The starting design was a 118-residue nanobody (VHH) that sat against a bacterial restriction alleviation protein of the Lar family, mainly through its CDR3 loop. All structures and binding effects described here were predicted by computation, and none was measured.

Target sequence: MLNKSSSFMCPVCGYPDLNEAPYDSFGCATYSICPCCGTEFGYDDSEVSHSVLREKWVNGGMKWWSEYLPSSTNWNPVRQLEEAGLASGK

Starting nanobody: EVQLVESGGGVVQPGGSLRLSCAASGFTFRRSYMAWYRQAAGIERELIASIDRRGSTEYVDSVKGRFTISRDNSENTMYLQMNSLRAEDTGLYYCARLRLLLGEAVYWGQGTLVTVSS

Computed backbone of the complex, before any changes:
């Protein structure tokens, strides 16, 4: 457990390696941006559930958002959702 | 805090041109999804043009070919070049930041007035 800087999961798309938590220890949004779905926490998810945002991302084709942090060569967004426990109907 | 300040409105003749600017602060502009809206008297604001972080644009049919939305990420500024103006283009023009996945405007400027009169 030596790489602690990438241990947070995106609650929208299930991306497992966020460099910054979406919410701090007091529950306040950090305004960090998920490189996978592009959600800015505190802005895009203000007063809307993460499941609604997930549905929009899924219906939009589950596209990788970041131009500066490429996805891994084995990235599979369906598997990502399943491994995060966010597969359809959850 | 998010701030959006529109400028560049004025009075022009039909067929004329104006360039609107939107100065943005309080968020990471280069990653943002931005738009121009307009509001004629007595009606709801309407989306007229949008631009994503990559510079990809969309327009409503009524302005397509006449208006050009653009951005300068080094200056945190969005623009609307309006050519071939018509009386129907008269109204308040607002810049807005859109939510990425929802496409909803959440933050607005105060607007800049464009009047097209013969």
């Amino acid at each position: 457990m030596l790489n602690k800087s990438s241990s947070f999961m995106c609650p929208v798309c299930g991306y497992p390696d966020l460099n910054e938590a979406p919410y701090d220890s007091f529950g306040c949004a950090t305004y960090s941006i998920c490189p996978c779905c592009g959600t800015e926490f505190g802005y895009d998810d203000s007063e809307v559930s993460h499941s609604v945002l997930r549905e929009k991302w899924v219906n939009g084709g589950m596209k990788w958002w970041s131009e500066y942090l490429p996805s891994s060569t084995n990235w599979n967004p369906v598997r990502q959702l399943e491994e995060a426990g966010l597969a359809s109907g959850k | 805090e998010v701030q959006l300040v529109e400028s560049g409105g004025g009075v022009v003749q039909p067929g004329g041109s104006l360039r609107l600017s939107c100065a943005a602060s309080g968020f990471t502009f280069r990653r943002s999804y931005m738009a121009w809206y307009r509001q004629a008297a007595g009606i709801e604001r309407e989306l007229i043009a949008s631009i994503d972080r990559r510079g990809s644009t969309e327009y409503v049919d009524s302005v397509k070919g006449r208006f050009t939305i653009s951005r300068d990420n080094s200056e945190n500024t969005m623009y609307l070049q309006m050519n071939s103006l018509r009386a129907e283009d008269t109204g308040l023009y607002y810049c807005a930041r859109l939510r990425l996945l929802l496409g909803e405007a959440v933050y607005w400027g105060q607007g800049t007035l464009v009047t097209v009169s013969s």

Residues are numbered sequentially along each chain, without an antibody numbering scheme. In CDR3, the binder's R97, R99, V106 and Y107 gathered around target Y43, with R97 also forming a salt bridge to target E40. Binder L100 lay against target G38 and W65, while L101 and L102 covered a largely nonpolar patch made of target V48, L53, K56 and W57. From the other loops, R31 of CDR1 and R53 of CDR2 leaned on target W65, and R54 of CDR2 paired with target E67.

The first trial, L100N in CDR3, gave a poorer predicted binder. Leucine had rested against target G38 and W65 and made a backbone hydrogen bond to D44, whereas the variant could not be placed reliably. A polar amide may be a poor match for that surface. The start remained the incumbent, meaning the best design so far.

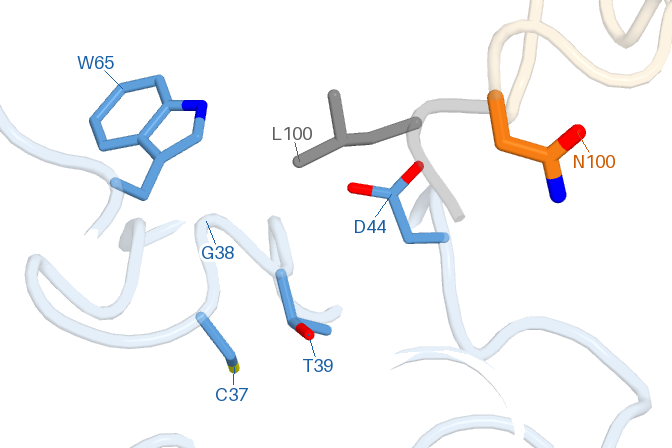
L100N is laid onto the earlier pose near target G38, D44 and W65, with the old side chain gray, the new one orange and target residues blue. In every panel, a dashed line is a polar contact in that particular model; only those that persist from model to model count as bonds in the text.

With R53Y in CDR2, computed binding went up sharply. Both side chains lay against target W65 and hydrogen-bonded to its backbone, but tyrosine also reached the backbone of E67. Binder R54 gained a hydrogen bond to the W65 backbone, and the backbone of binder L98 gained one to target Y43. An uncharged side chain of good reach may suit this spot better than arginine. The variant became the incumbent.

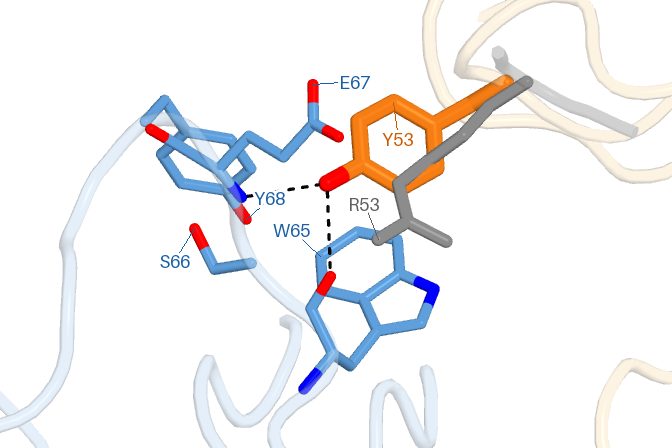
R53Y is shown beside target W65, S66, E67 and Y68.

The paired replacement R54N/L101E ranked far lower and was dropped. Binder R54 had supplied the salt bridge to target E67, and L101 had nestled against target L53 and W57. The variant had no dependable pose. Losing a charge pair and putting a carboxylate on a nonpolar patch could each be costly, but this trial did not separate them.

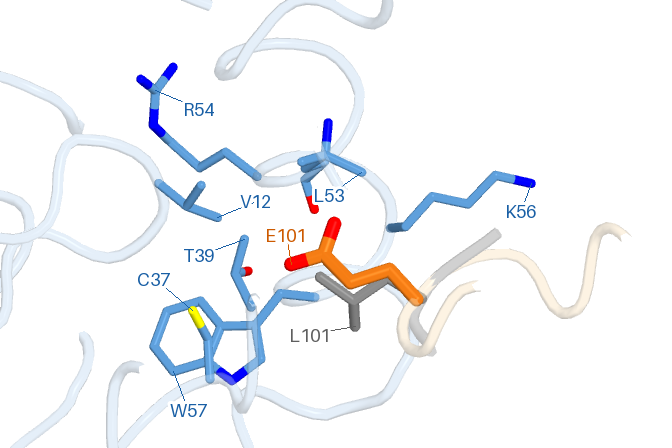
L101E is overlaid on the earlier pose among target V12, L53, K56 and W57.

Y53Q was predicted to be harmless, ranking about level with the incumbent. Glutamine kept the contact with target W65 and the bond to its backbone, lost the bond to E67, and added one to the W65 side chain. Binder R54 also picked up the backbone of target W64. An aromatic ring therefore seemed dispensable at binder position 53, although the incumbent kept its tyrosine.

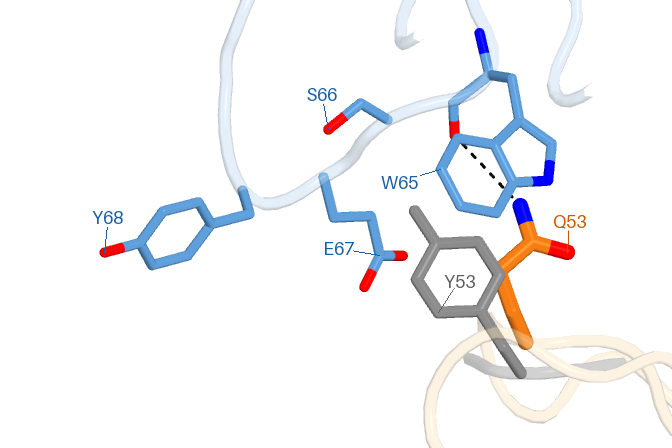
Y53Q appears with target W65, S66, E67 and Y68.

Next came R31F/Y107V, a better predicted binder. In the incumbent, R31 had touched target I33 and Y68 and hydrogen-bonded to Y68. Phenylalanine gave up that bond but contacted I33, W65 and Y68 together, a plausible home for a nonpolar ring. In CDR3, valine only grazed target Y43, where tyrosine had rested, and binder R99 lost contact with target D44. Neither replacement was tested alone, and both were carried forward.

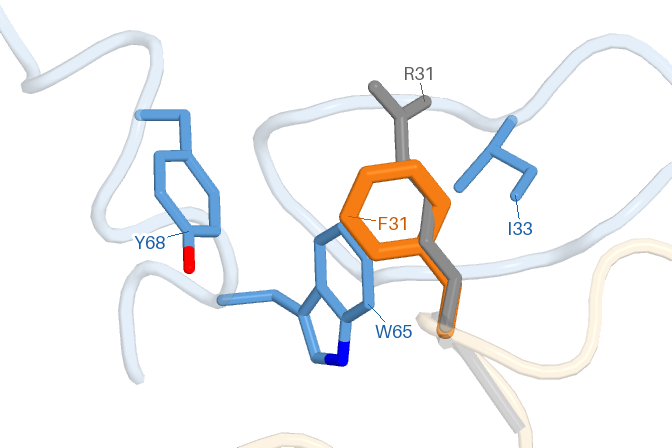
R31F is shown with target I33, W65 and Y68.

Computed binding went up with V106G in CDR3. Valine had met target Y43 with its side chain, whereas glycine hydrogen-bonded to it through the backbone. Binder R99 also regained target D44, bonded to the Y43 backbone, and moved its bond with S46 from backbone to side chain. Removing bulk may have let the loop settle more closely. G106 joined the incumbent.

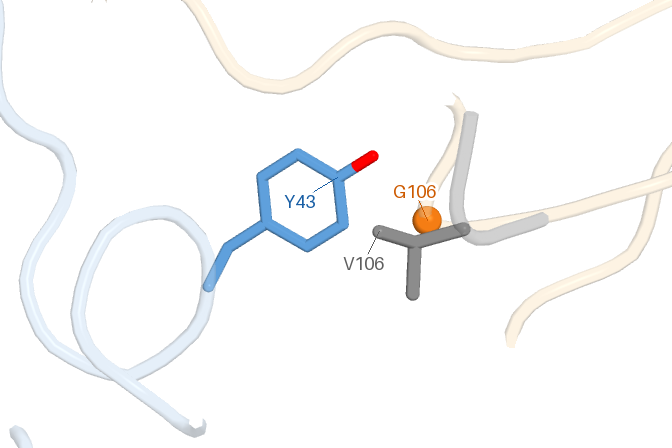
V106G is shown next to target Y43.

Y53R/L100P made a much poorer predicted binder and was not kept. Arginine retained its contacts with target W65 but lost the bond to the E67 backbone, and binder R54 lost its bond to the W65 backbone. Proline gave up leucine's contacts and merely brushed target D44, while binder L101 gained target K56. Given the large effect of R53Y alone, its reversal could plausibly account for much of the fall.

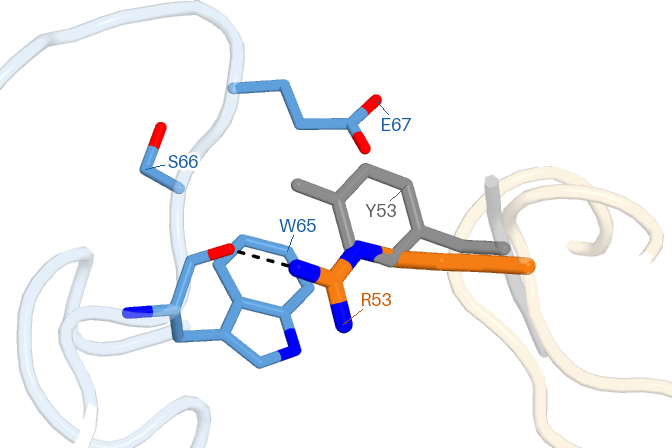
Y53R appears beside target W65, S66 and E67.

The trial of R97F/L102W, both in CDR3, ranked far below the incumbent. R97 had paired with target E40 and held Y43, and L102 had fitted against target V48, L53 and K56. No trustworthy pose emerged for the variant. Phenylalanine cannot form a salt bridge and tryptophan may be too bulky for leucine's place, so either or both could have been responsible.

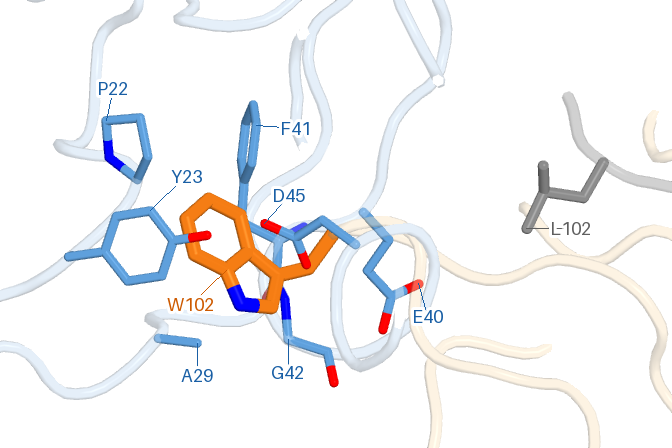
L102W is laid onto the earlier pose, with target P22, Y23, E40, F41 and D45 among the residues drawn.

R99F was predicted to be very harmful. The ring still lay against target Y43 and D44, but it could not reproduce arginine's hydrogen bonds to the Y43 backbone and S46. Binder G106 also lost its bond to Y43, and L100 traded target W65 for I33. New contacts from binder L101 to target D44 and K56 did not compensate, which suggested that position 99 needed hydrogen bonding as well as bulk. Arginine stayed.

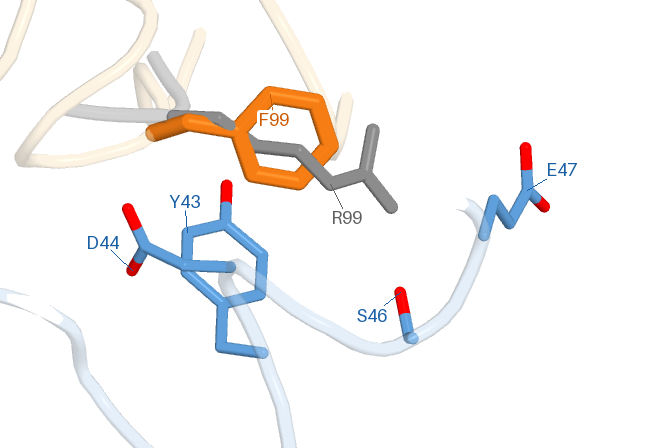
R99F is shown among target Y43, D44, S46 and E47.

After L101V, computed binding went down steeply. Leucine had reached the helical target residues L53 and W57, while the valine variant's placement was uncertain. Valine is also nonpolar, but it is shorter and branches next to the backbone, so it may have fallen short of the patch or strained the loop. The incumbent kept L101.

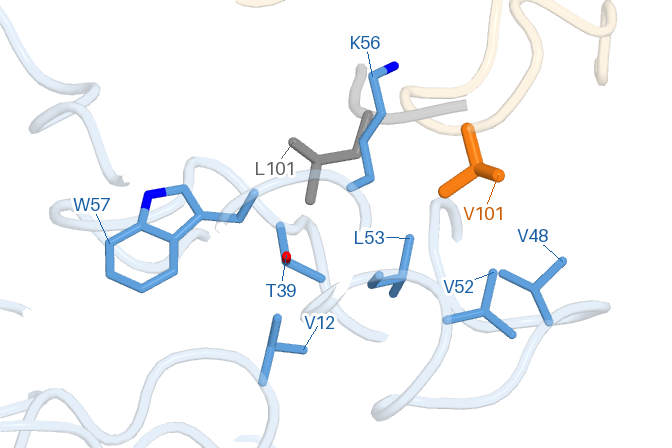
L101V appears near target V48, V52, L53, K56 and W57.

R97V/V107T ranked much lower and was set aside. In the incumbent, both original residues rested on target Y43, and R97 made the salt bridge to E40. The variant could not be positioned with confidence. As with R97F, a missing charge pair was a reasonable suspect, but position 97 had again changed alongside another residue, so threonine could not be cleared.

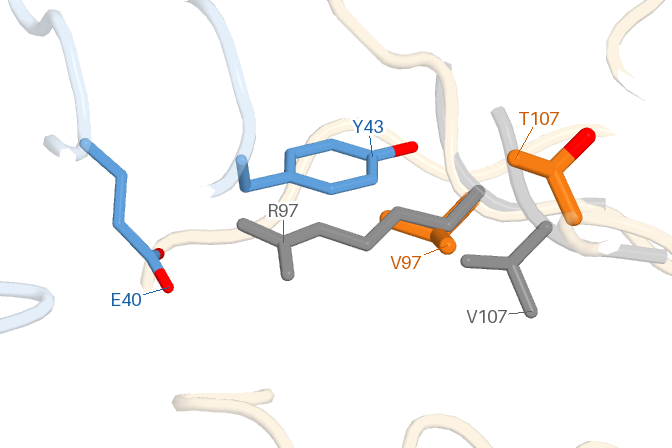
R97V/V107T is overlaid on the earlier pose beside target E40 and Y43.

L101Y yielded a poorer predicted binder. Tyrosine kept target L53 and W57, added C37 and K56, and hydrogen-bonded to the C37 backbone. Meanwhile, binder L100 lost target W65 and binder L102 lost target L53. The larger ring may have displaced its neighbours, showing how a residue can gain contacts at the expense of its loop. Leucine was retained.

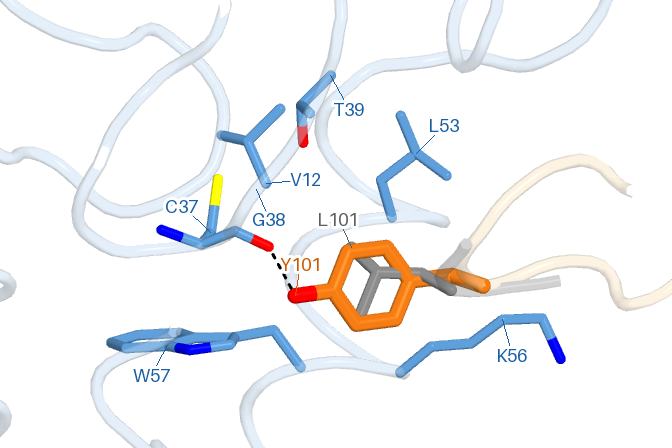
L101Y is shown with target C37, L53, K56 and W57.

Computed binding fell a long way with R99L/L102H, leaving the incumbent in place. R99 had hydrogen-bonded to target Y43 and S46, which a leucine side chain cannot do. L102 had covered target V48, L53 and K56, where the more polar histidine may fit less well. Without a reliable pose for the variant, these remained chemical inferences, and the two effects could not be told apart.

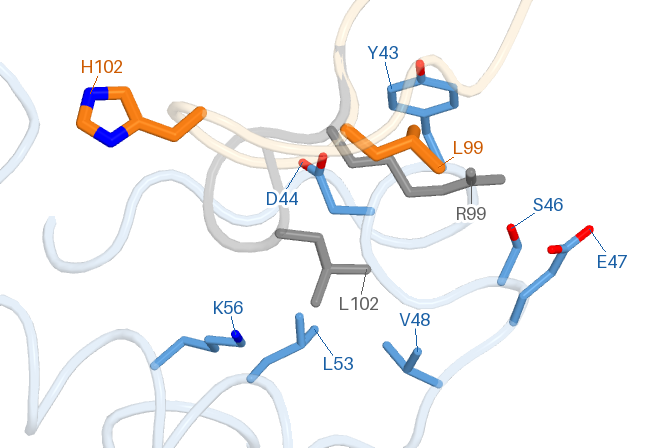
R99L/L102H is laid onto the earlier pose near target Y43, D44, S46, V48, L53 and K56.

Back in CDR2, Y53N ranked lower. Asparagine made only glancing contact with target W65 and lacked tyrosine's bonds to the W65 and E67 backbones. Since glutamine, with the same amide and one more methylene, had matched tyrosine earlier, insufficient reach was the likely explanation. Y53 stayed.

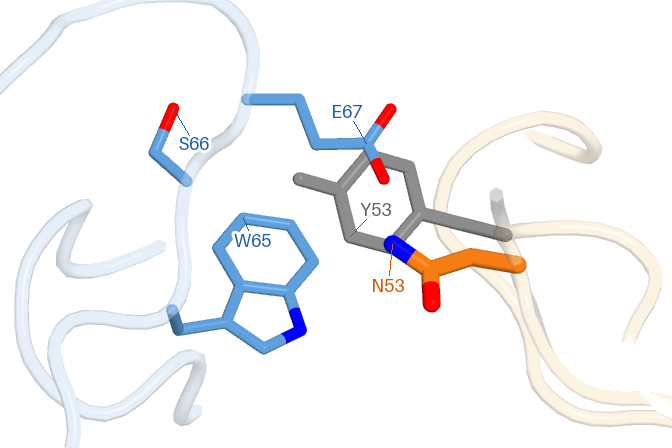
Y53N appears alongside target W65, S66 and E67.

F31L/L100P left computed binding about the same, and the incumbent stood. Leucine at position 31 met target I33, W65 and Y68, just as phenylalanine had. Proline lost target G38 and W65 and, having no backbone NH to donate, only skimmed D44. Elsewhere, binder Y33 gained a hydrogen bond to target W65, the L98 backbone gained one to target Y43, and L101 reached target K56. These gains may have offset the losses. In this pairing at least, L100 was replaceable, which pointed further to Y53R as the main cost in Y53R/L100P.

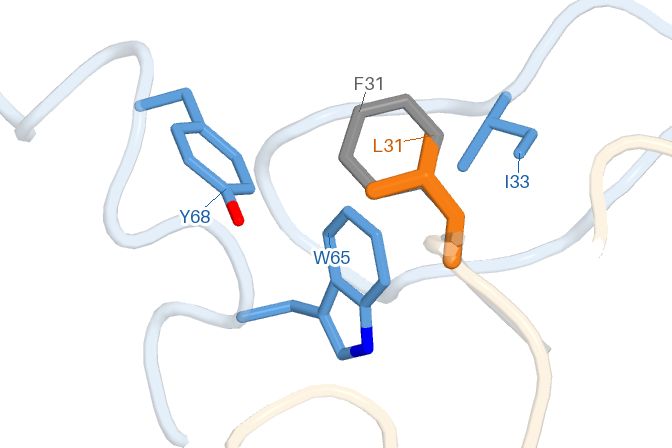
F31L is shown against target I33, W65 and Y68.

R99N was predicted to be strongly harmful and was not adopted. Asparagine scarcely reached target Y43 and D44, arginine's hydrogen bonds disappeared, and binder G106 lost its bond to Y43. Taken with R99F, this suggested that the position needed length and hydrogen-bond donors in the same side chain.

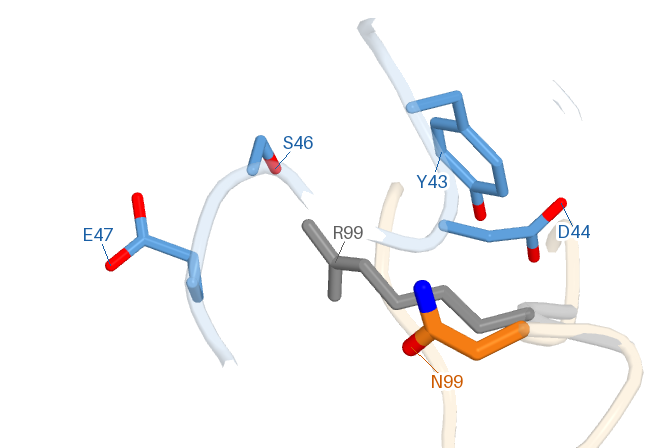
R99N appears with target Y43, D44, S46 and E47.

The best design overall carried R31F/R53Y/V106G/Y107V. It was a far better predicted binder than the start, and its interface was modelled with confidence.

Final nanobody: EVQLVESGGGVVQPGGSLRLSCAASGFTFRFSYMAWYRQAAGIERELIASIDYRGSTEYVDSVKGRFTISRDNSENTMYLQMNSLRAEDTGLYYCARLRLLLGEAGVWGQGTLVTVSS

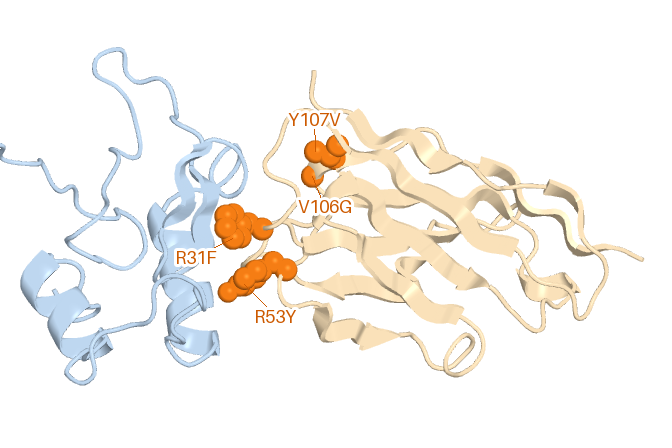
The whole final complex is shown with the target pale blue, the binder pale orange and the side chains that differ from the start as orange spheres.

Against this target, the predictions favored an interface carried by CDR3. Around target Y43, they preferred a long hydrogen-bonding arginine at binder position 99 and glycine over valine at 106. On the patch around target L53, they preferred leucine at binder position 101 to both a shorter and a larger side chain. They also supported keeping binder R97 opposite target E40 and binder L102 on the nonpolar patch, though that evidence came only from paired replacements.

Around target W65, the predictions favored an uncharged residue at binder position 53 long enough to touch the tryptophan and bond to its backbone, either tyrosine or glutamine. The leading designs also had nonpolar phenylalanine or leucine at binder position 31 and kept binder R54 paired with target E67. Binder position 100 tolerated proline alongside F31L but fared worse with asparagine. The changes to avoid were arginine or asparagine at 53, giving up either CDR3 arginine, and altering the size or nonpolar character of the leucine at 101.